Designing a minibinder for a BetR domain from Roseburia porci

The target is the transcription regulator BetR N-terminal domain-containing protein of Roseburia porci, possibly just one domain of it: MKGDEKSMPKLKIPEYEMQNRRTKAVIAEITELEAVDTKALAKILGLSASSVNRKKRHPEQFTLAEIRALVKRFKLTAEQQAKLIGVSEL

The starting binder has 90 residues: MEEEEEEAEEAERLVAAAAASASSSSAAVSAIFTALLSFYQERSEAVERISLREVQRYFRLFLANANGGDEAEGVRRFLEAILRRARRSS

In the starting model, the binder's second and fourth helices cover a greasy patch around target Leu64, Ile85 and Val87. Binder residues 48 to 53 form backbone hydrogen bonds along target Glu60 to Ala65, and target Glu15, Gln19 and Arg68 offer polar partners. Every structure and effect on binding here is computed, a presumably sensible guess rather than a measurement.

Each variant is built on the current lead and compared with it. Residues belong to the binder unless marked as the target's.

Problem: Leu37 rests on target Leu64, while Arg60 forms a salt bridge with target Glu15 and a hydrogen bond with target Gln19. What does Leu37Tyr/Arg60Tyr do?

Solution: It is predicted to diminish binding, so the starting design stays. Tyr37 touches target Leu64 and Arg68, and Tyr60 packs against target Tyr16 and bonds to its backbone. The binder shifts, and these contacts apparently cannot replace the arginine's polar links.

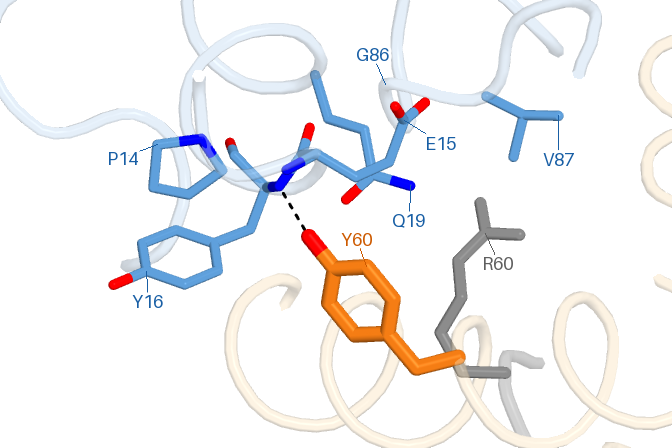
Arg60Tyr near target Glu15, Tyr16 and Gln19, with the old side chain gray, the new one orange and target residues blue. Each close-up shows one of several predicted models, with close polar atoms joined by dashes; the description keeps to bonds found in a majority of the models.

Problem: Thr34 touches target Gln81. Gln56 lies against target Gln19 and hydrogen-bonds to the backbone of target Ile85. How does Thr34Leu/Gln56Met fare?

Solution: The pair is predicted to boost binding and becomes the current lead. Leu34 reaches target Ala82, Ile85, Val87 and Leu90, while Met56 lies against target Tyr16, Gln19 and Gly86. Burying more nonpolar surface probably outweighs the lost hydrogen bond, though neither mutation can be credited alone.

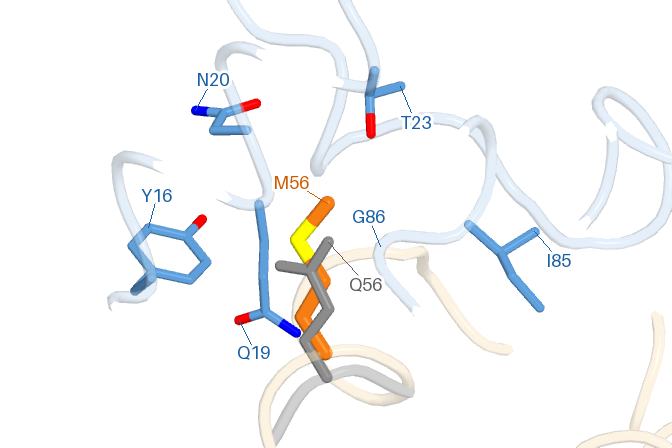
Gln56Met near target Tyr16, Gln19 and Gly86, with the old binder overlaid on the new pose.

Problem: Neither Ala35 nor Ser38, both in the second helix, has a steady target contact. Does Ala35Gly/Ser38Ala matter?

Solution: Yes, it is predicted to diminish binding and is dropped. Ala38 meets target Arg68, but the binder moves, parting Val29 from target Leu11 and Phe33 from target Val87. Glycine's flexibility may unsettle the helix carrying these residues.

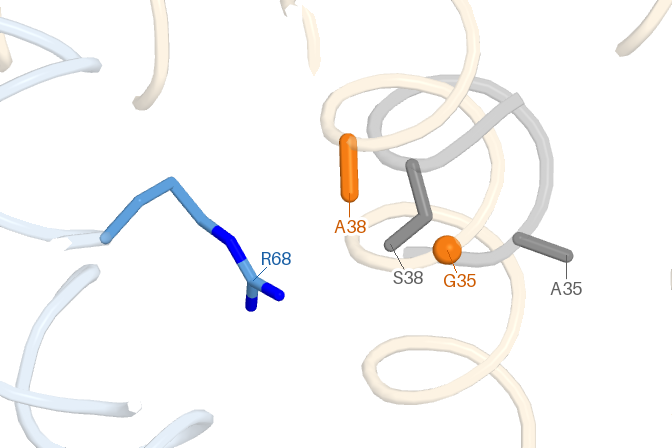
Ser38Ala and Ala35Gly, shown with target Arg68.

Problem: Ser25 grazes target Leu11, and Val29 packs against it. What comes of Ser25Glu/Val29Arg?

Solution: Predicted binding is essentially unchanged, and the lead stands. Glu25 finds no steady partner and Arg29 only brushes target Leu11. This edge of the interface seems to tolerate charge without rewarding it.

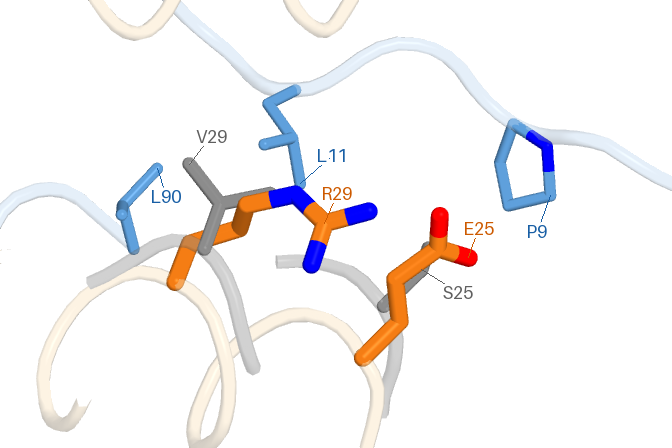
Val29Arg and Ser25Glu near target Pro9, Leu11 and Leu90.

Problem: Ser25 skims target Leu11, and Ser30 hydrogen-bonds to the backbone of target Glu89. What about Ser25Gly/Ser30Asn?

Solution: The prediction hardly moves, so the variant is not kept. Gly25 still skims target Leu11, and Asn30 settles against target Ala82 and Val87. In a shifted pose, Phe33 gains target Ile85 and Met56 gains target Val87, while Leu34 loses both, perhaps an even trade.

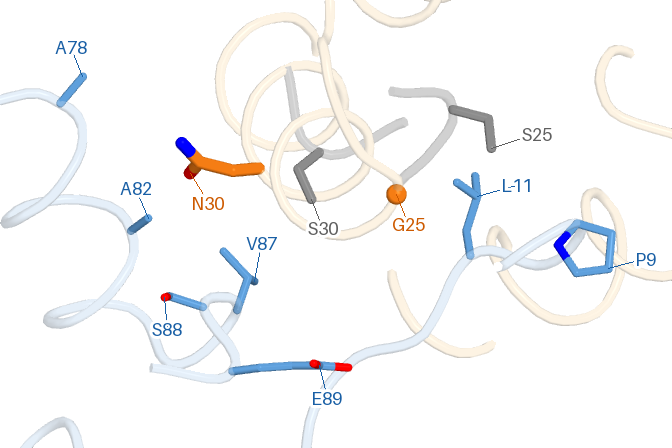
Ser30Asn and Ser25Gly near target Leu11, Ala82, Val87 and Glu89.

Problem: Ala27 touches target Leu90, whereas Glu12 and Tyr40 have no steady target partner. What follows from Glu12Val/Ala27Glu/Tyr40Ala?

Solution: A new lead emerges, as the trio is predicted to boost binding. None of the new side chains holds the target steadily. The binder repositions, bringing Phe33 onto target Ile85, Ser51 onto target Gln61 and Met56 onto target Val87, while shedding other contacts. The benefit seems indirect, and its source is unclear.

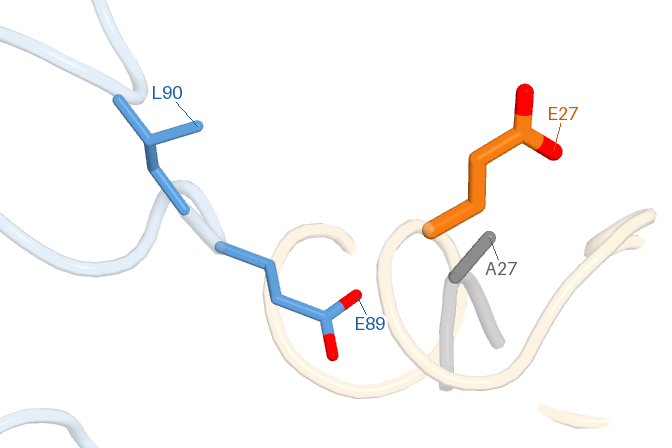
Ala27Glu near target Glu89 and Leu90.

Problem: Val29 sits on target Leu11. Arg60 now packs against target Ile13 and Tyr16, and hydrogen-bonds to target Tyr16, Gln19 and the backbone of target Pro14. How does Val29Lys/Arg60Val compare?

Solution: This variant is predicted to diminish binding and is set aside. The binder shifts, with Lys29 reaching target Val87 and the backbone of target Leu90, and Val60 touching that leucine. Since position 29 accepted a positive charge earlier, the likelier cost is at 60, where valine cannot supply arginine's hydrogen bonds.

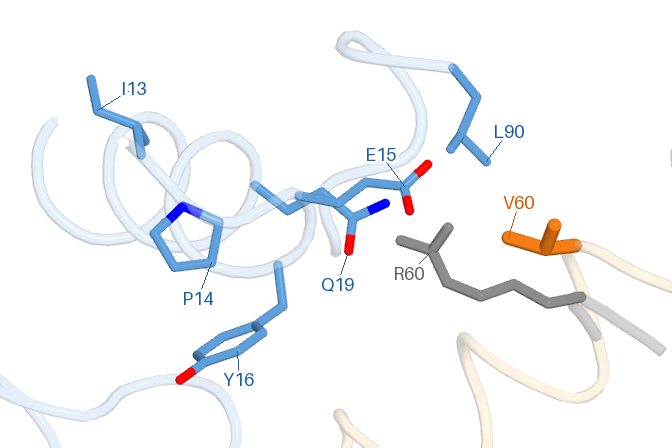
Arg60Val with target Ile13, Pro14, Tyr16, Gln19 and Leu90.

Problem: Leu37 covers target Leu64, and Arg53 rests against target Glu60, their backbones hydrogen-bonded. What happens with Leu37Lys/Arg53Pro?

Solution: It is predicted to diminish binding sharply and is discarded. No reliable bound arrangement emerges, so new contacts cannot be read. Either mutation could be responsible: lysine brings charge to a greasy spot, and proline has no backbone NH to donate a hydrogen bond.

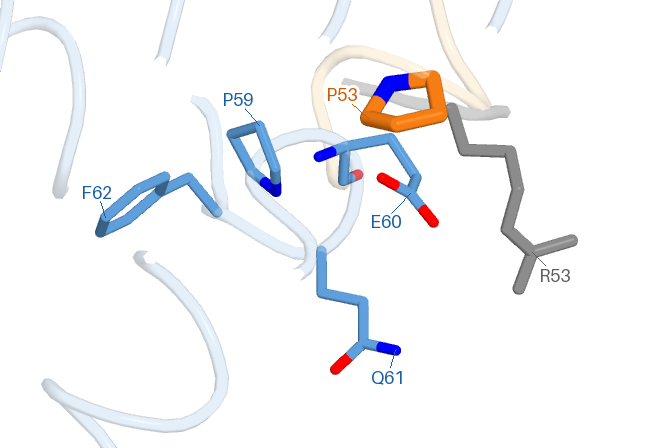
Arg53Pro near target Pro59 to Phe62, with the variant overlaid on the earlier design's pose.

Problem: Ala20 has no steady target contact, and Phe59 leans on target Ile13. What is the effect of Ala20Gln/Phe59Ser?

Solution: The mutations are predicted to diminish binding, leaving the lead in place. Gln20 finds no partner, and Ser59 hydrogen-bonds to target Gln19. The pose changes, separating Val29 from target Leu11 and Met56 from target Val87. A small polar group is probably a poor substitute for the ring's nonpolar bulk.

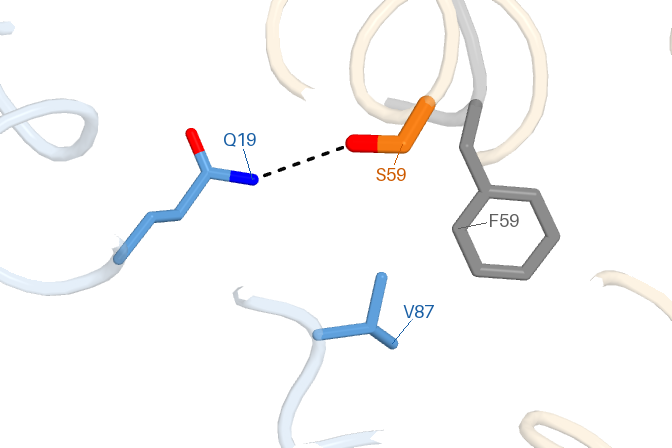
Phe59Ser near target Gln19 and Val87, with the old binder overlaid on the new pose.

Problem: Arg53 contacts target Glu60, including a backbone hydrogen bond, and Phe59 contacts target Ile13. What does Arg53Phe/Phe59Trp bring?

Solution: It is predicted to diminish binding greatly and goes no further. Phe53 retains the contacts with target Glu60 and adds target Tyr16. Trp59 lies on target Val87 instead, and Ser51 leaves target Gln61. The larger rings may fit poorly, but these contacts do not explain so large a drop.

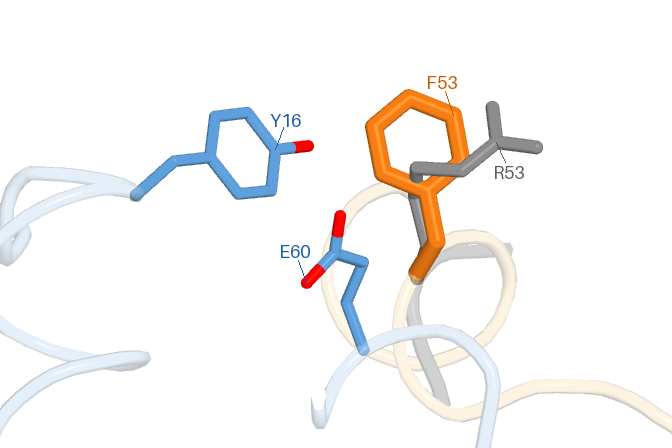
Arg53Phe beside target Tyr16 and Glu60.

Problem: Phe33 packs against target Ile85 and Val87, and the backbone of Ile50 bonds to that of target Leu64. Does Phe33Tyr/Ile50Val make a difference?

Solution: Binding is predicted to stay about level, and the lead is retained. Both new residues preserve the old contacts, presumably because tyrosine keeps the ring and valine offers the same backbone.

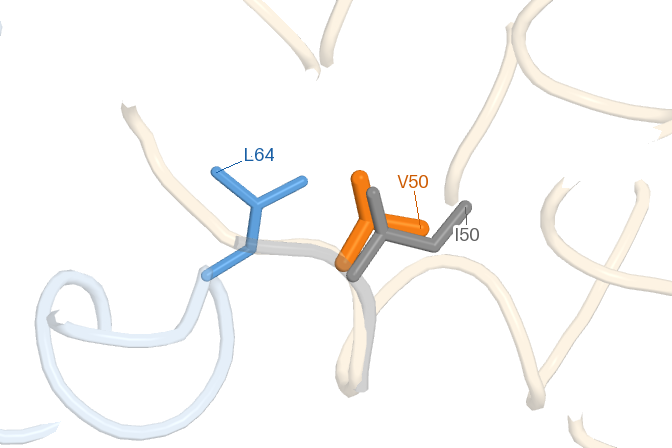
Ile50Val beside target Leu64.

Problem: Ala17 makes no steady contact, and Asn67 only brushes target Pro9. Where does Ala17Arg/Asn67Lys leave the design?

Solution: The pair is predicted to diminish binding and is not adopted. Neither new residue engages the target steadily. The binder shifts, Val29 loses target Leu11, and Arg60 loses target Ile13 and Pro14. The added positive charges might be unwelcome near the target's lysine-rich N-terminal stretch.

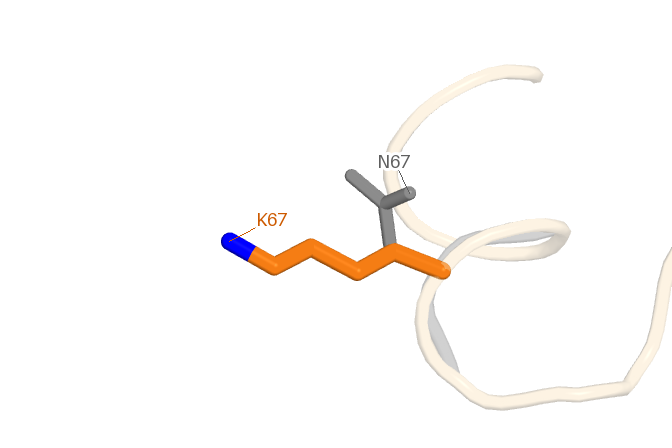
Asn67Lys, with the old binder overlaid on the new pose and no target residue close enough to draw.

Problem: Glu48 bonds to the backbones of target Leu64 and Ala65 and packs against the alanine. Arg53 lies on target Glu60, backbone bonded to backbone. What results from Glu48Asp/Arg53Gln?

Solution: This variant is predicted to boost binding and takes over as the current lead. Both positions keep their contacts, Asp48 adds a salt bridge to target Arg68, and Met56 gains target Tyr16. The shorter acid may hold its charge in a better place, though Gln53 could share the credit.

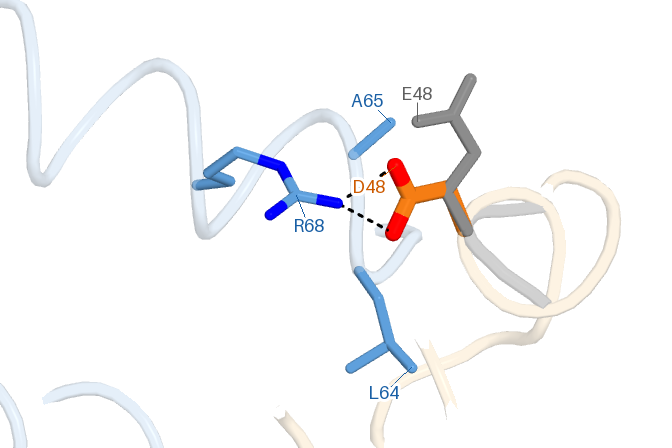
Glu48Asp beside target Leu64, Ala65 and Arg68.

Problem: Gln53 touches target Glu60 and bonds to its backbone, while Tyr58 has no steady target contact. How does Gln53Arg/Tyr58Ala turn out?

Solution: It is predicted to diminish binding, so Gln53 and Tyr58 stay. Arg53 forms a salt bridge with target Glu60, and Ala58 has no partner. However, Met56 loses target Ile13 and Tyr16, and Phe59 loses target Ile13. That packing may be worth more than the ion pair.

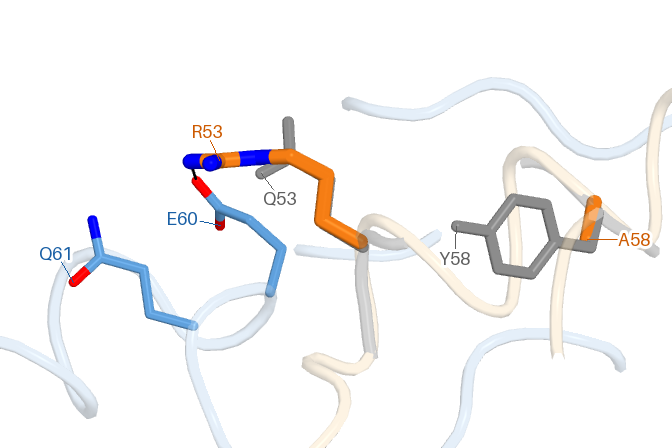
Gln53Arg and Tyr58Ala, shown with target Glu60 and Gln61.

Problem: Gln53 adjoins target Glu60, and Asn67 now hydrogen-bonds to the backbone of target Leu11. What should we expect of Gln53Arg/Asn67Lys?

Solution: The lead holds, since these mutations are predicted to diminish binding. Arg53 keeps the contacts with target Glu60, without a salt bridge, and Lys67 merely grazes target Leu90. In the altered pose, Ser25 and Val29 release target Lys10 and Leu11, suggesting that Asn67 helps secure this loop.

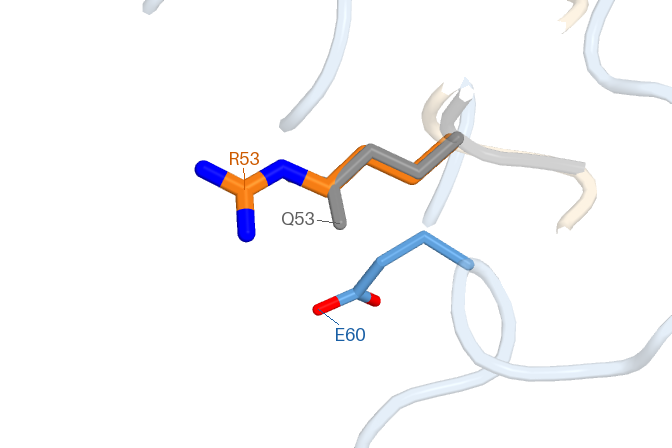
Gln53Arg beside target Glu60.

Problem: Ala31 and Leu79 lack steady target contacts, and Gln53 sits against target Glu60. What does Ala31Val/Gln53Arg/Leu79Thr do?

Solution: The combination is predicted to diminish binding and is left behind. Val31 and Thr79 find no partners. Arg53 pairs with target Glu60, but Met56 again loses target Ile13 and Tyr16. Three returns to arginine have now scored below the lead, which points toward glutamine, although each carried other mutations.

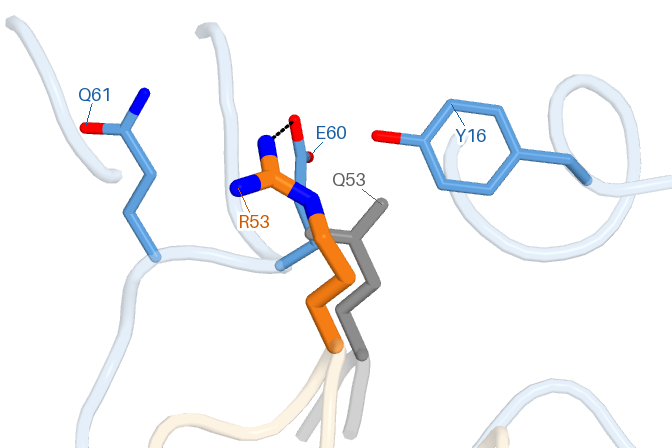
Gln53Arg near target Tyr16, Glu60 and Gln61.

Problem: Asp48 holds target Leu64 and Ala65 through backbone bonds and target Arg68 through a salt bridge. Glu71 has no steady partner. What comes of Asp48Gln/Glu71Lys?

Solution: It is predicted to diminish binding severely and is rejected. Gln48 keeps the backbone bonds but loses the salt bridge, Lys71 touches target Leu90, and the binder shifts. Removing two acids and adding a base probably suits this lysine- and arginine-rich target poorly.

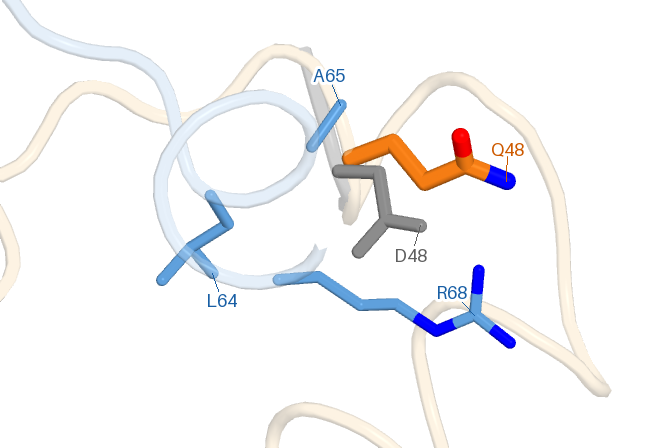
Asp48Gln beside target Leu64, Ala65 and Arg68.

Problem: Neither Ala20 nor Ser38 steadily touches the target. How does Ala20Arg/Ser38Ala fare?

Solution: Predicted binding barely changes, and the lead remains. Neither replacement finds a partner, and Ser25 loses its bond to the backbone of target Lys10. Ala38 seems harmless here, hinting that glycine was the liability in Ala35Gly/Ser38Ala.

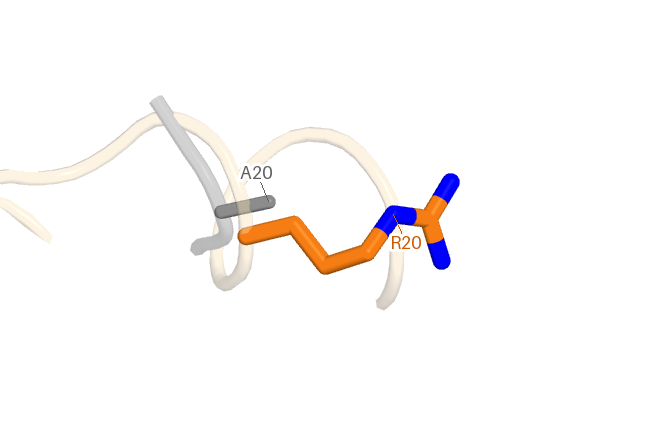
Ala20Arg, with no target residue close enough to draw.

Problem: Gln53 rests on target Glu60 and bonds to its backbone, while Val55 packs against target Leu64. What happens with Gln53Phe/Val55Glu?

Solution: The variant is predicted to diminish binding drastically and is abandoned. It yields no trustworthy pose from which to read contacts. Burying an acid against a leucine would be costly, but Phe53 also appeared in an earlier steep decline, so either may contribute.

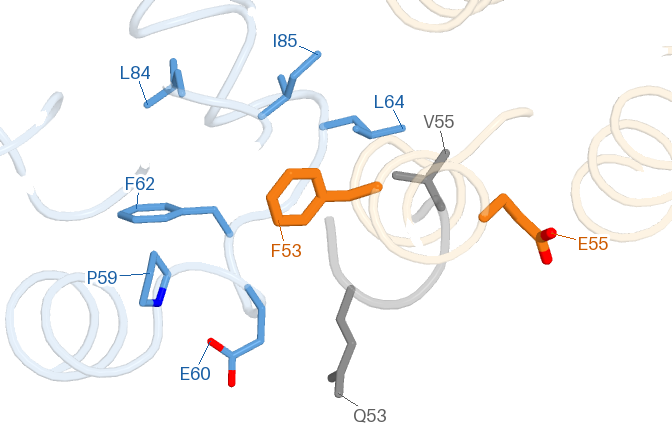
Gln53Phe and Val55Glu near target Glu60, Phe62, Leu64 and Ile85, with the variant overlaid on the earlier design's pose.

The best design carries Glu12Val/Ala27Glu/Thr34Leu/Tyr40Ala/Glu48Asp/Arg53Gln/Gln56Met. Its interface is modelled with confidence, and it is predicted to bind far better than the starting design: MEEEEEEAEEAVRLVAAAAASASSSSEAVSAIFLALLSFAQERSEAVDRISLQEVMRYFRLFLANANGGDEAEGVRRFLEAILRRARRSS

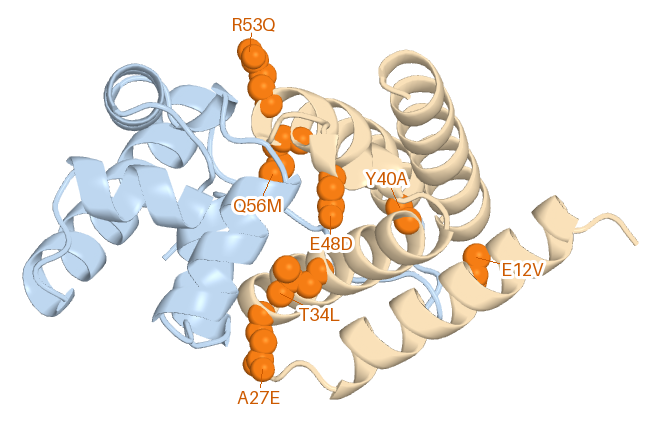
The final complex, with the target pale blue, the binder pale orange and side chains that differ from the start as orange spheres.

What does this target want from a binder? The predictions favor a nonpolar center: Leu37 and Val55 on target Leu64, Phe33, Leu34 and Leu52 on target Ile85, and Met56 and Phe59 spanning target Ile13 and Val87. Tyrosine appears acceptable at 33, as does valine at 50.

Around that center, they favor backbone hydrogen bonds from positions 48, 50, 52 and 53, with a short acid at 48 facing target Arg68 and glutamine at 53. Arg60 supplies hydrogen bonds to target Pro14, Tyr16 and Gln19, while Leu63 and Asn67 hold the loop around target Leu11.

With the caution that mutations always came in groups, the predictions argue against charge at 37 or 55, proline or phenylalanine at 53, serine or tryptophan at 59, lysine at 67, glycine at 35, and giving up Arg60 or the acids at 48 and 71.